# Side-chain swaps in a minibinder against an IS4-like transposase domain

The chemical problem here is to cover a greasy patch without burying the polar groups around it unpaired. The target, a transposase IS4-like domain-containing protein from Bacilli, offers a mostly helical surface where leucine, valine and phenylalanine lie beside lysine, arginine and histidine. A 66-residue minibinder meets it with two helices. All structures and binding outcomes here are predictions from a modelled interface, not measurements.

Target sequence: MNKHTTLPNLMQKIVSDEDIQTITEAVGYHDSSRKFTVRTLIDFFLLAAVHEWKSFRHGADVAPTSQLPRFHYSTVANKAKEIPYEIMKRLFALIVSKCNRQTRRSLRFPKPLRIVDSTTVTVGKNRLSWAPDHGERSGMKRHVAYSPEYQSPMDAIETTGLRHDGPVGEALTHPKQILVEDRAYFKIERIDQFAENGQLFVIRMKENVEIHRRHRLQRLVSSDSNVIADFTCQLGTKQCRSKKRHRVVIFRDAHRKEIRVVTNVFDVSAEKMADMYQERWAVEVFFRWIKQYLNVPTLFGTTKNAVYNQLFAAFIAYVLLRWLYDRTEKRTQTTLTFISFVRRVLFGQLPLDWKSEMVAVLFEHAHFYGRSIHNFG

Starting binder: DFSEEELAVLKKIKKRFRKLVKEFGKNNPFTRWLFRFVLDLFFGDAVSDDDEDSLFADFVFSDDDD

This is the structural model for those sequences.
Amino acid sequence: MNKHTTLPNLMQKIVSDEDIQTITEAVGYHDSSRKFTVRTLIDFFLLAAVHEWKSFRHGADVAPTSQLPRFHYSTVANKAKEIPYEIMKRLFALIVSKCNRQTRRSLRFPKPLRIVDSTTVTVGKNRLSWAPDHGERSGMKRHVAYSPEYQSPMDAIETTGLRHDGPVGEALTHPKQILVEDRAYFKIERIDQFAENGQLFVIRMKENVEIHRRHRLQRLVSSDSNVIADFTCQLGTKQCRSKKRHRVVIFRDAHRKEIRVVTNVFDVSAEKMADMYQERWAVEVFFRWIKQYLNVPTLFGTTKNAVYNQLFAAFIAYVLLRWLYDRTEKRTQTTLTFISFVRRVLFGQLPLDWKSEMVAVLFEHAHFYGRSIHNFG
Amino acid sequence: DFSEEELAVLKKIKKRFRKLVKEFGKNNPFTRWLFRFVLDLFFGDAVSDDDEDSLFADFVFSDDDD
Repeated sequence: MNKHTTLPNLMQKIVSDEDIQTITEAVGYHDSSRKFTVRTLIDFFLLAAVHEWKSFRHGADVAPTSQLPRFHYSTVANKAKEIPYEIMKRLFALIVSKCNRQTRRSLRFPKPLRIVDSTTVTVGKNRLSWAPDHGERSGMKRHVAYSPEYQSPMDAIETTGLRHDGPVGEALTHPKQILVEDRAYFKIERIDQFAENGQLFVIRMKENVEIHRRHRLQRLVSSDSNVIADFTCQLGTKQCRSKKRHRVVIFRDAHRKEIRVVTNVFDVSAEKMADMYQERWAVEVFFRWIKQYLNVPTLFGTTKNAVYNQLFAAFIAYVLLRWLYDRTEKRTQTTLTFISFVRRVLFGQLPLDWKSEMVAVLFEHAHFYGRSIHNFG
Repeated sequence: DFSEEELAVLKKIKKRFRKLVKEFGKNNPFTRWLFRFVLDLFFGDAVSDDDEDSLFADFVFSDDDD
């Protein structure tokens, strides 16, 4: 038995039809359809993600059981091509803003962390001709700014699989947050530029980067510390040397692998610096999760617009489910993992305490939005 | 049939709906959406539009009204 209501209905009440209309107008799209609107496409792709639908035809065949109107599959396929994906992208940004505004966060570090990384979705060569990737394949990259404090993506840029990570990563920075990046983003010139512009960062160094004019920073020795070294230096060879001095921390991860990070954050211990870099793992968990549970590898359409509409809807589904889970979990006496929660809410198998507390979360949200929209009736 | 625990939870939810109805009216779109959400969550099946009005009135106003 299909429970047809939870996620699209939640989205309808977090984001009003007026919000969608405002975004649609700002993008310049005129929605003339009465039966299959922008809202209908949004709901279709949210359901497609959480129920793991296989195609436009699959979704059209089951749509009436999910409170979607009856439509031919070619209608949704054409609308996915027609409706600009920028609407879905702006909707994603709006939902992130609304969900985070209601979250009280505790900072463990001097500033919030902003993890920038990418993941690739690859397909057969002729499937996505507009998105070349290496070799005989088509593909695209999803570049994400991720917040471990909110356990949520904050921003995203989609590119072809051929686009270099570094330059796109610069577009995903935030001046009031600490940038955390893997070694694929390491470039001495960029690190100098970040320091000159006042951007705080923690970036893993590439192998074999030379250390010049090393000065050890004074530190207290702890018997349980994983830190090997903490010093300042210039980076690189004579021919390609950093213009600024930077802090370098060397530590061992849980697998005894030596990790070297470069940073301009000086007001934390080397151990806390290692902790900041270790938070980067959260984005890898996020990428793995959405690929496994939100149908991301199963692309319905072949145009850029249709593909990006689907992929941003998967991010929206994640943010909404994460928001609901995190607020409910704080209230319950029993424990569910996030994936157990998602599965149980979809199939009506939530434990009673989770049902009760999830409803309580929604009642609190209703009082907040009821004051804002009470003039409807 | 619901257990004693389920009935206690539904009683709390009924009180919360009464507060929403007092503040925003029985026909407020968000209040009605939330009722459908509760129906789906606890009963598992959608109900017709005809049944929803009667179920909403029965759930919110019966038994706890004098």

Each design is made from the best one so far, the parent, and every swap is in the binder.

## Design 1: I13F, F17I and P29R

Given I13F, F17I and P29R, the model expects diminished binding. In the parent's first helix, I13 and F17 both rest against target F363, and I13 also meets target V359. Exchanging branched and aromatic shapes may spoil that fit, while arginine replaces a second-helix proline that grazes the positive target K13. The variant has no reliable pose to distinguish these possibilities.

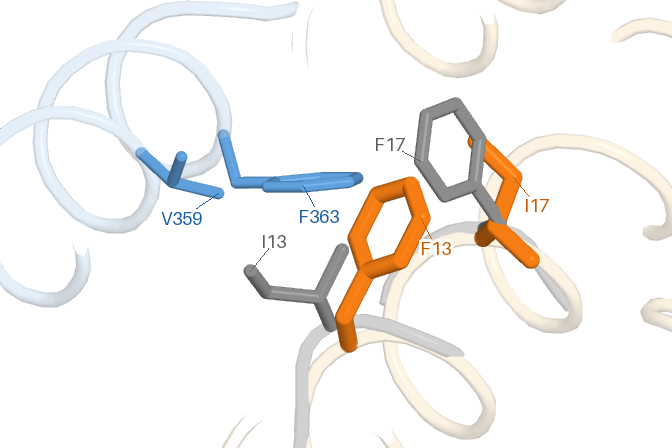
I13F and F17I beside target V359 and F363, with old side chains gray, new ones orange and target residues blue. Here and below, any dashes link polar atoms that lie close in one sampled model; the text follows the consensus of the predictions, so the two can differ.

## Design 2: F24Y and A46V

F24Y and A46V make predicted binding little different, so the parent stays. F24, on the first helix, lies against target G370 and R371, whereas tyrosine only brushes target H367 and H374. Binder L20 also loses target H367, and loop position 46 has no lasting contact either way. The contacts do not explain why these losses cost so little.

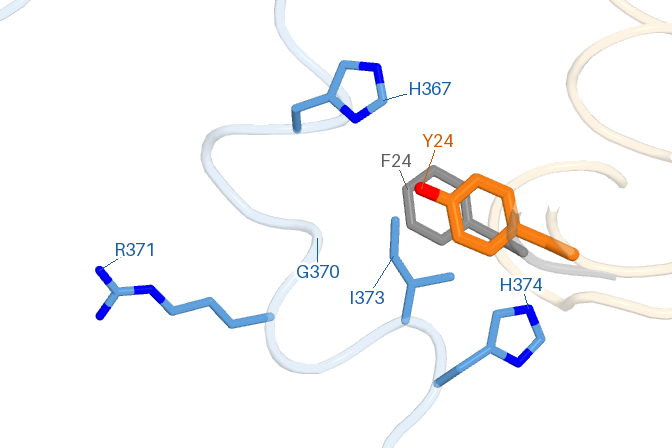
F24Y among target H367, G370, R371 and H374.

## Design 3: L34V, F37W and G44E

Predicted affinity after L34V, F37W and G44E stands below the parent's. On the second helix, L34 covers target L362 and F363, and F37 fits against target T6, M358 and L362. Valine may fall short and tryptophan may crowd its neighbours, while glutamate adds charge to a loop that skims target M1. Without a dependable pose, none can be singled out.

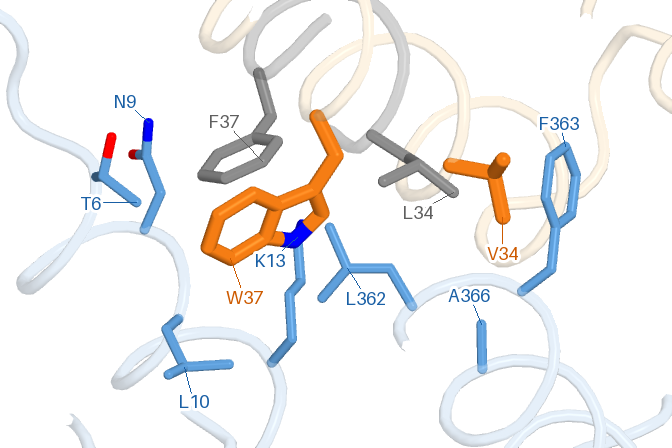
F37W and L34V with target T6, L10, L362 and F363.

## Design 4: E6V and F42D

Given E6V and F42D, binding is expected to diminish. In the parent, E6 of the first helix leans on target L352, and F42 of the second on target K355. Aspartate might seem a natural partner for lysine, but it gives up a broad face that can cover the lysine's hydrocarbon stem. That remains an inference, since the double swap cannot be placed reliably.

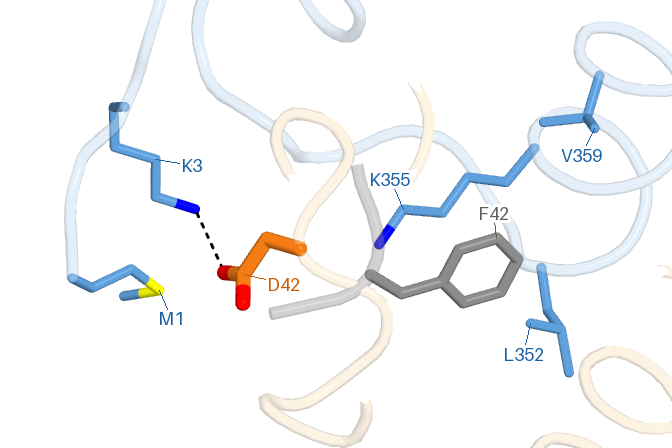
F42D near target L352, K355 and V359.

## Design 5: R16M and L20Y

R16M and L20Y leave modelled binding about the same, and neither is kept. On the first helix, methionine preserves the arginine's contacts with target A360 and F363. Tyrosine gives up the leucine's contact with target A366 but hydrogen-bonds to target H367 and the backbone of target F363. Losses nearby may offset this: binder I13 leaves target F363, and binder E23 loses its hydrogen bond to target H367.

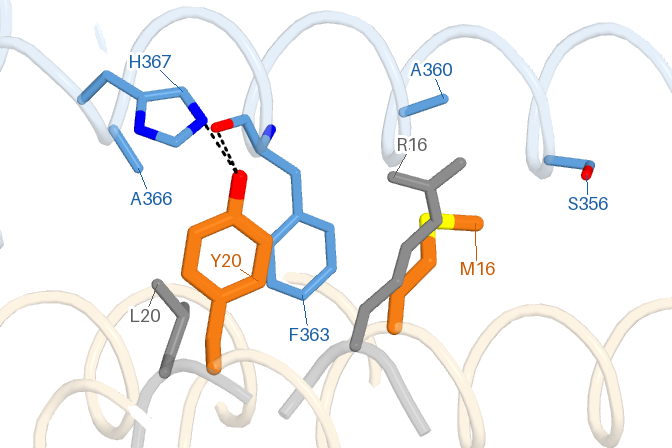
L20Y and R16M alongside target A360, F363, A366 and H367.

## Design 6: E23K and L41Y

Computed affinity after E23K and L41Y falls below the parent's. E23, on the first helix, hydrogen-bonds to target H367 and forms a salt bridge with target R371, so lysine would bring like charges together. L41, on the second, sits against target K355 and M358, where tyrosine may be too bulky. Either could matter, and the model settles on no convincing pose.

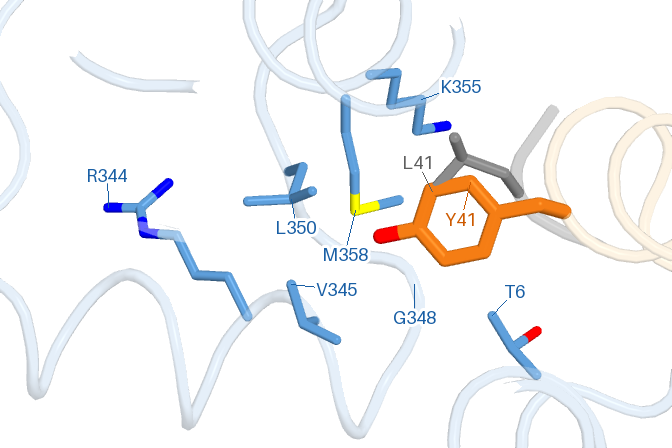
L41Y with target V345, K355 and M358.

## Design 7: E5D, R16E and L41Q

Given E5D, R16E and L41Q, the model expects improved binding. Where leucine offered only nonpolar contact, Q41 stays against target M358 and hydrogen-bonds to the backbone of target V345, while its own backbone bonds to target K355. A neutral amide seems well suited to this partly polar spot.

On the first helix, E16 keeps target F363 but loses target A360, and position 5 still only grazes target L352. Glutamine offers the most visible explanation, though it is not tested alone. All three swaps pass into the new parent.

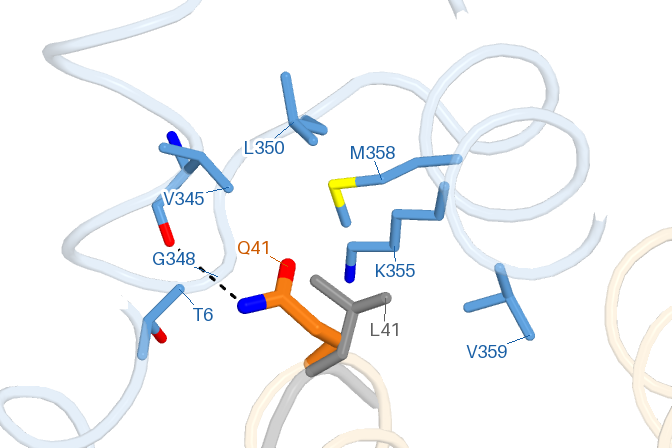
L41Q among target V345, G348, K355 and M358.

## Design 8: L20F and A46E

L20F and A46E make predicted binding much weaker, with no trustworthy pose. In this parent, L20 nestles against target F363 and A366, while A46 in the loop has no regular partner. Ring size alone is a poor explanation, because tyrosine was tolerated at position 20 in another background. Phenylalanine lacks that tyrosine's hydroxyl, which may matter, but so may the added loop charge.

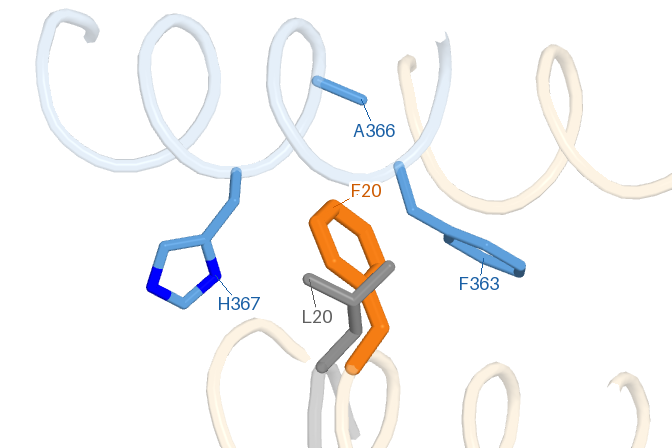
L20F beside target F363, A366 and H367.

## Design 9: F17D and Q41E

Modelled affinity after F17D and Q41E stands far below the parent's. Aspartate puts a charge where binder F17 met the ring of target F363. Glutamate keeps the shape of binder Q41 but cannot donate a hydrogen bond to the backbone of target V345. Both could strand a carboxylate away from water, though there is no reliable pose to check.

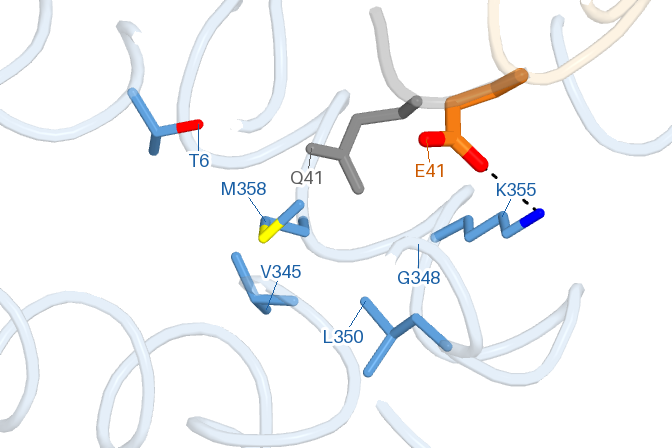
Q41E with target V345, K355 and M358.

## Design 10: P29Y and W33A

Given P29Y and W33A, the model expects greatly improved binding. Both sit on the second helix. P29 had no persistent contact, whereas tyrosine lies against target K13 and S16. W33 touched target N9, K13 and L362 and hydrogen-bonded to that asparagine's backbone; alanine instead meets target L10 and K13.

Binder F30 and L34 now reach target L10 too, suggesting that removing the bulky indole lets the helix settle more snugly. The gain comes even though binder D40 loses its hydrogen bond to target T5 and binder R36 approaches the like-charged target K13. The two swaps share the credit, and both are carried forward.

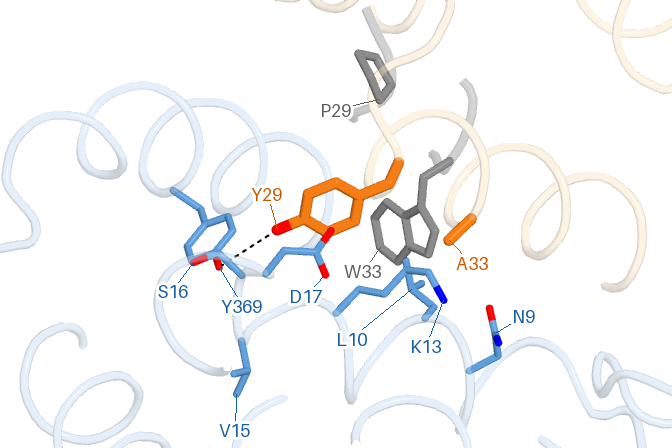
W33A and P29Y with target N9, L10, K13 and S16.

## Design 11: F24T and F37H

F24T and F37H make computed binding much weaker. Binder F37 now occupies a largely nonpolar pocket of target T6, L7, L10, V345, M358 and L362, probably a poor home for the smaller, polar histidine. Threonine removes the ring that binder F24 lays over target H367, G370 and R371. The variant finds no dependable pose, and the two effects cannot be separated.

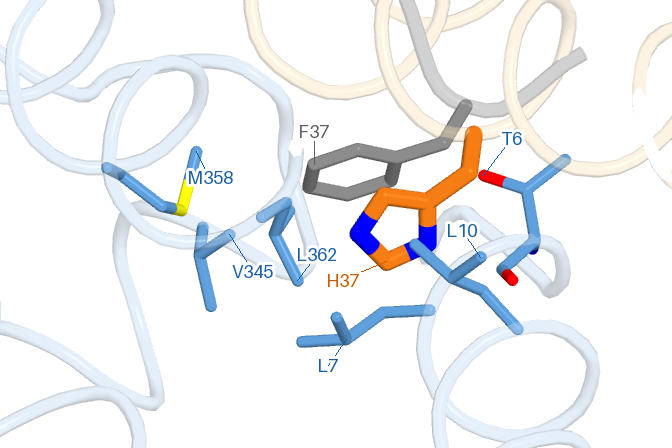
F37H, laid onto the parent's pose, among target T6, L7, L10, V345, M358 and L362.

## Design 12: E23K and F24L

Predicted affinity after E23K and F24L is below the parent's. Lysine hydrogen-bonds to the backbone of target H367 but forfeits the salt bridge to target R371. Leucine keeps only target G370 of the ring's former partners. The second helix also trades contacts: binder Y29 and A33 pick up target Q12, while binder F30 loses target L10 and A366. The cost may therefore be spread across both helices.

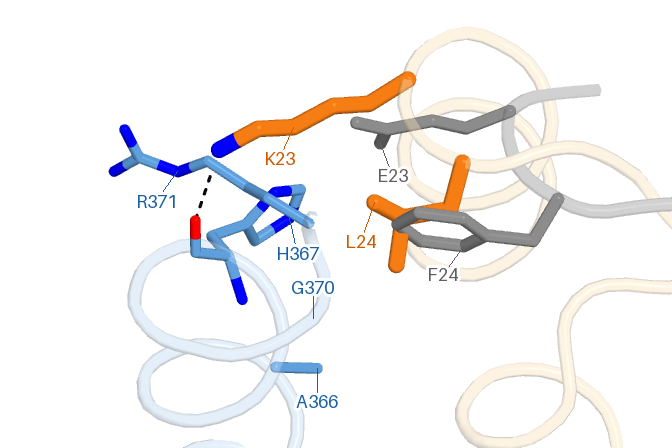
F24L and E23K beside target H367, G370 and R371.

## Design 13: N28H, Y29R and D50E

Given N28H, Y29R and D50E, expected binding is diminished. Loop positions 28 and 50 make no lasting contact before or after, which points tentatively to position 29. Arginine there stays against target K13 and hydrogen-bonds to target Y369, but loses target S16 and brings its charge close to target R39. A neutral ring probably suits this basic neighbourhood better.

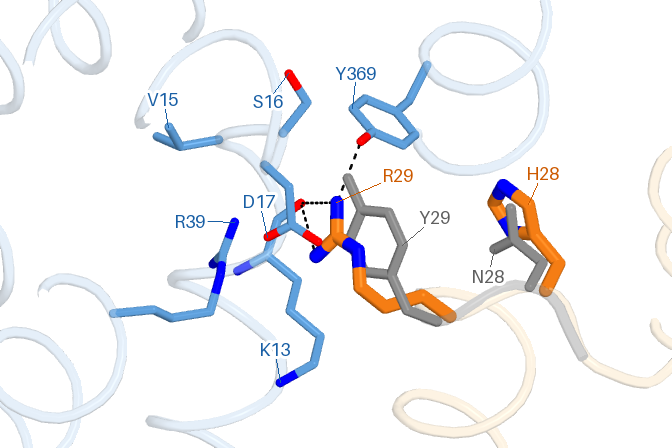
Y29R and N28H with target K13, S16, R39 and Y369.

## Design 14: E6Q and E23N

E6Q and E23N make no appreciable difference to predicted binding, and the parent stays. Glutamine rests on target L352 just as glutamate did. Asparagine merely brushes target H367, giving up both the hydrogen bond there and the salt bridge to target R371. That bridge thus appears dispensable, perhaps because water competes for it, unless the other swap compensates.

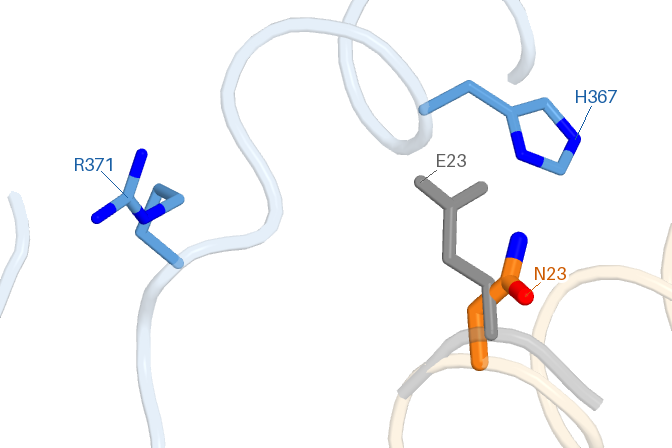
E23N near target H367 and R371.

## Design 15: D5F and R36G

Computed affinity after D5F and R36G stands far below the parent's. Phenylalanine settles onto target L352, which aspartate only grazed, but binder V9 loses that same leucine. On the second helix, R36 hydrogen-bonded to target Q67 despite lying near target K13; glycine loses the bond and just skims target T6. Glycine may also loosen the helix, though neither swap is tested alone.

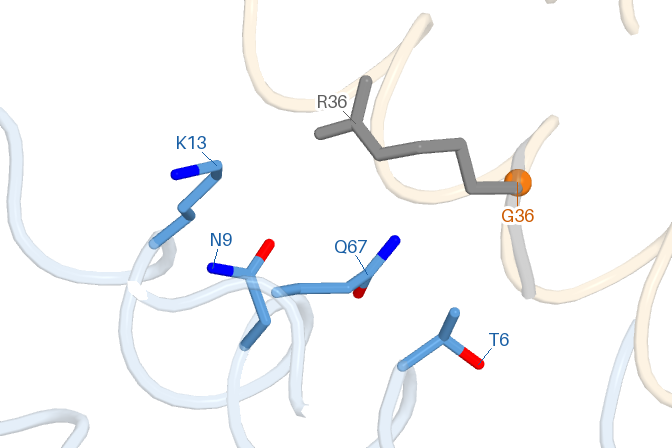
R36G with target T6, K13 and Q67.

## The final design: E5D, R16E, P29Y, W33A and L41Q

Design 10 is the best overall, with a confidently modelled interface and predicted binding far stronger than at the start.

Final binder: DFSEDELAVLKKIKKEFRKLVKEFGKNNYFTRALFRFVLDQFFGDAVSDDDEDSLFADFVFSDDDD

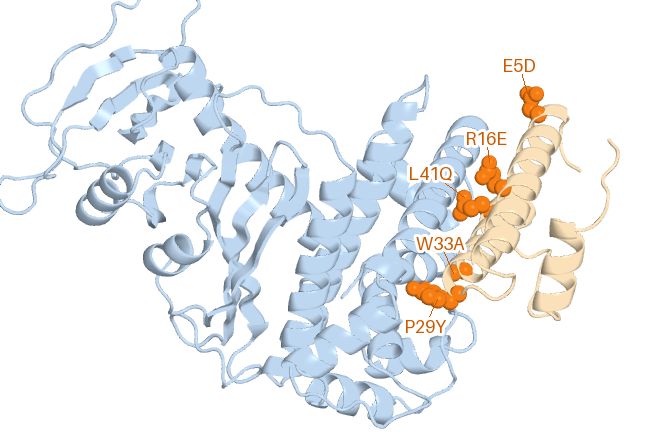
The whole final complex, with the target pale blue, the binder pale orange and side chains that differ from the start as orange spheres.

## What this target wants

The predictions favor a nonpolar core spanning both binder helices: I13, F17 and L20 around target F363, F30 and L34 over target L10, and F37 in the pocket beside target M358 and L362. Toward the edges, they favor an aromatic ring at binder position 24, tyrosine at 29 paired with a small residue at 33, and a neutral hydrogen-bond donor at 41. Binder R36 and F42 look worth keeping, while positions 6, 16 and 23 allow some variation.

Because the swaps come in groups, the warnings are provisional. The predictions lean against acids at binder positions 17, 41 and 42, positive charge at 23 or 29 near the target's arginines, glycine at 36, and changes in the size or polarity of the core side chains at 13, 17, 34 and 37.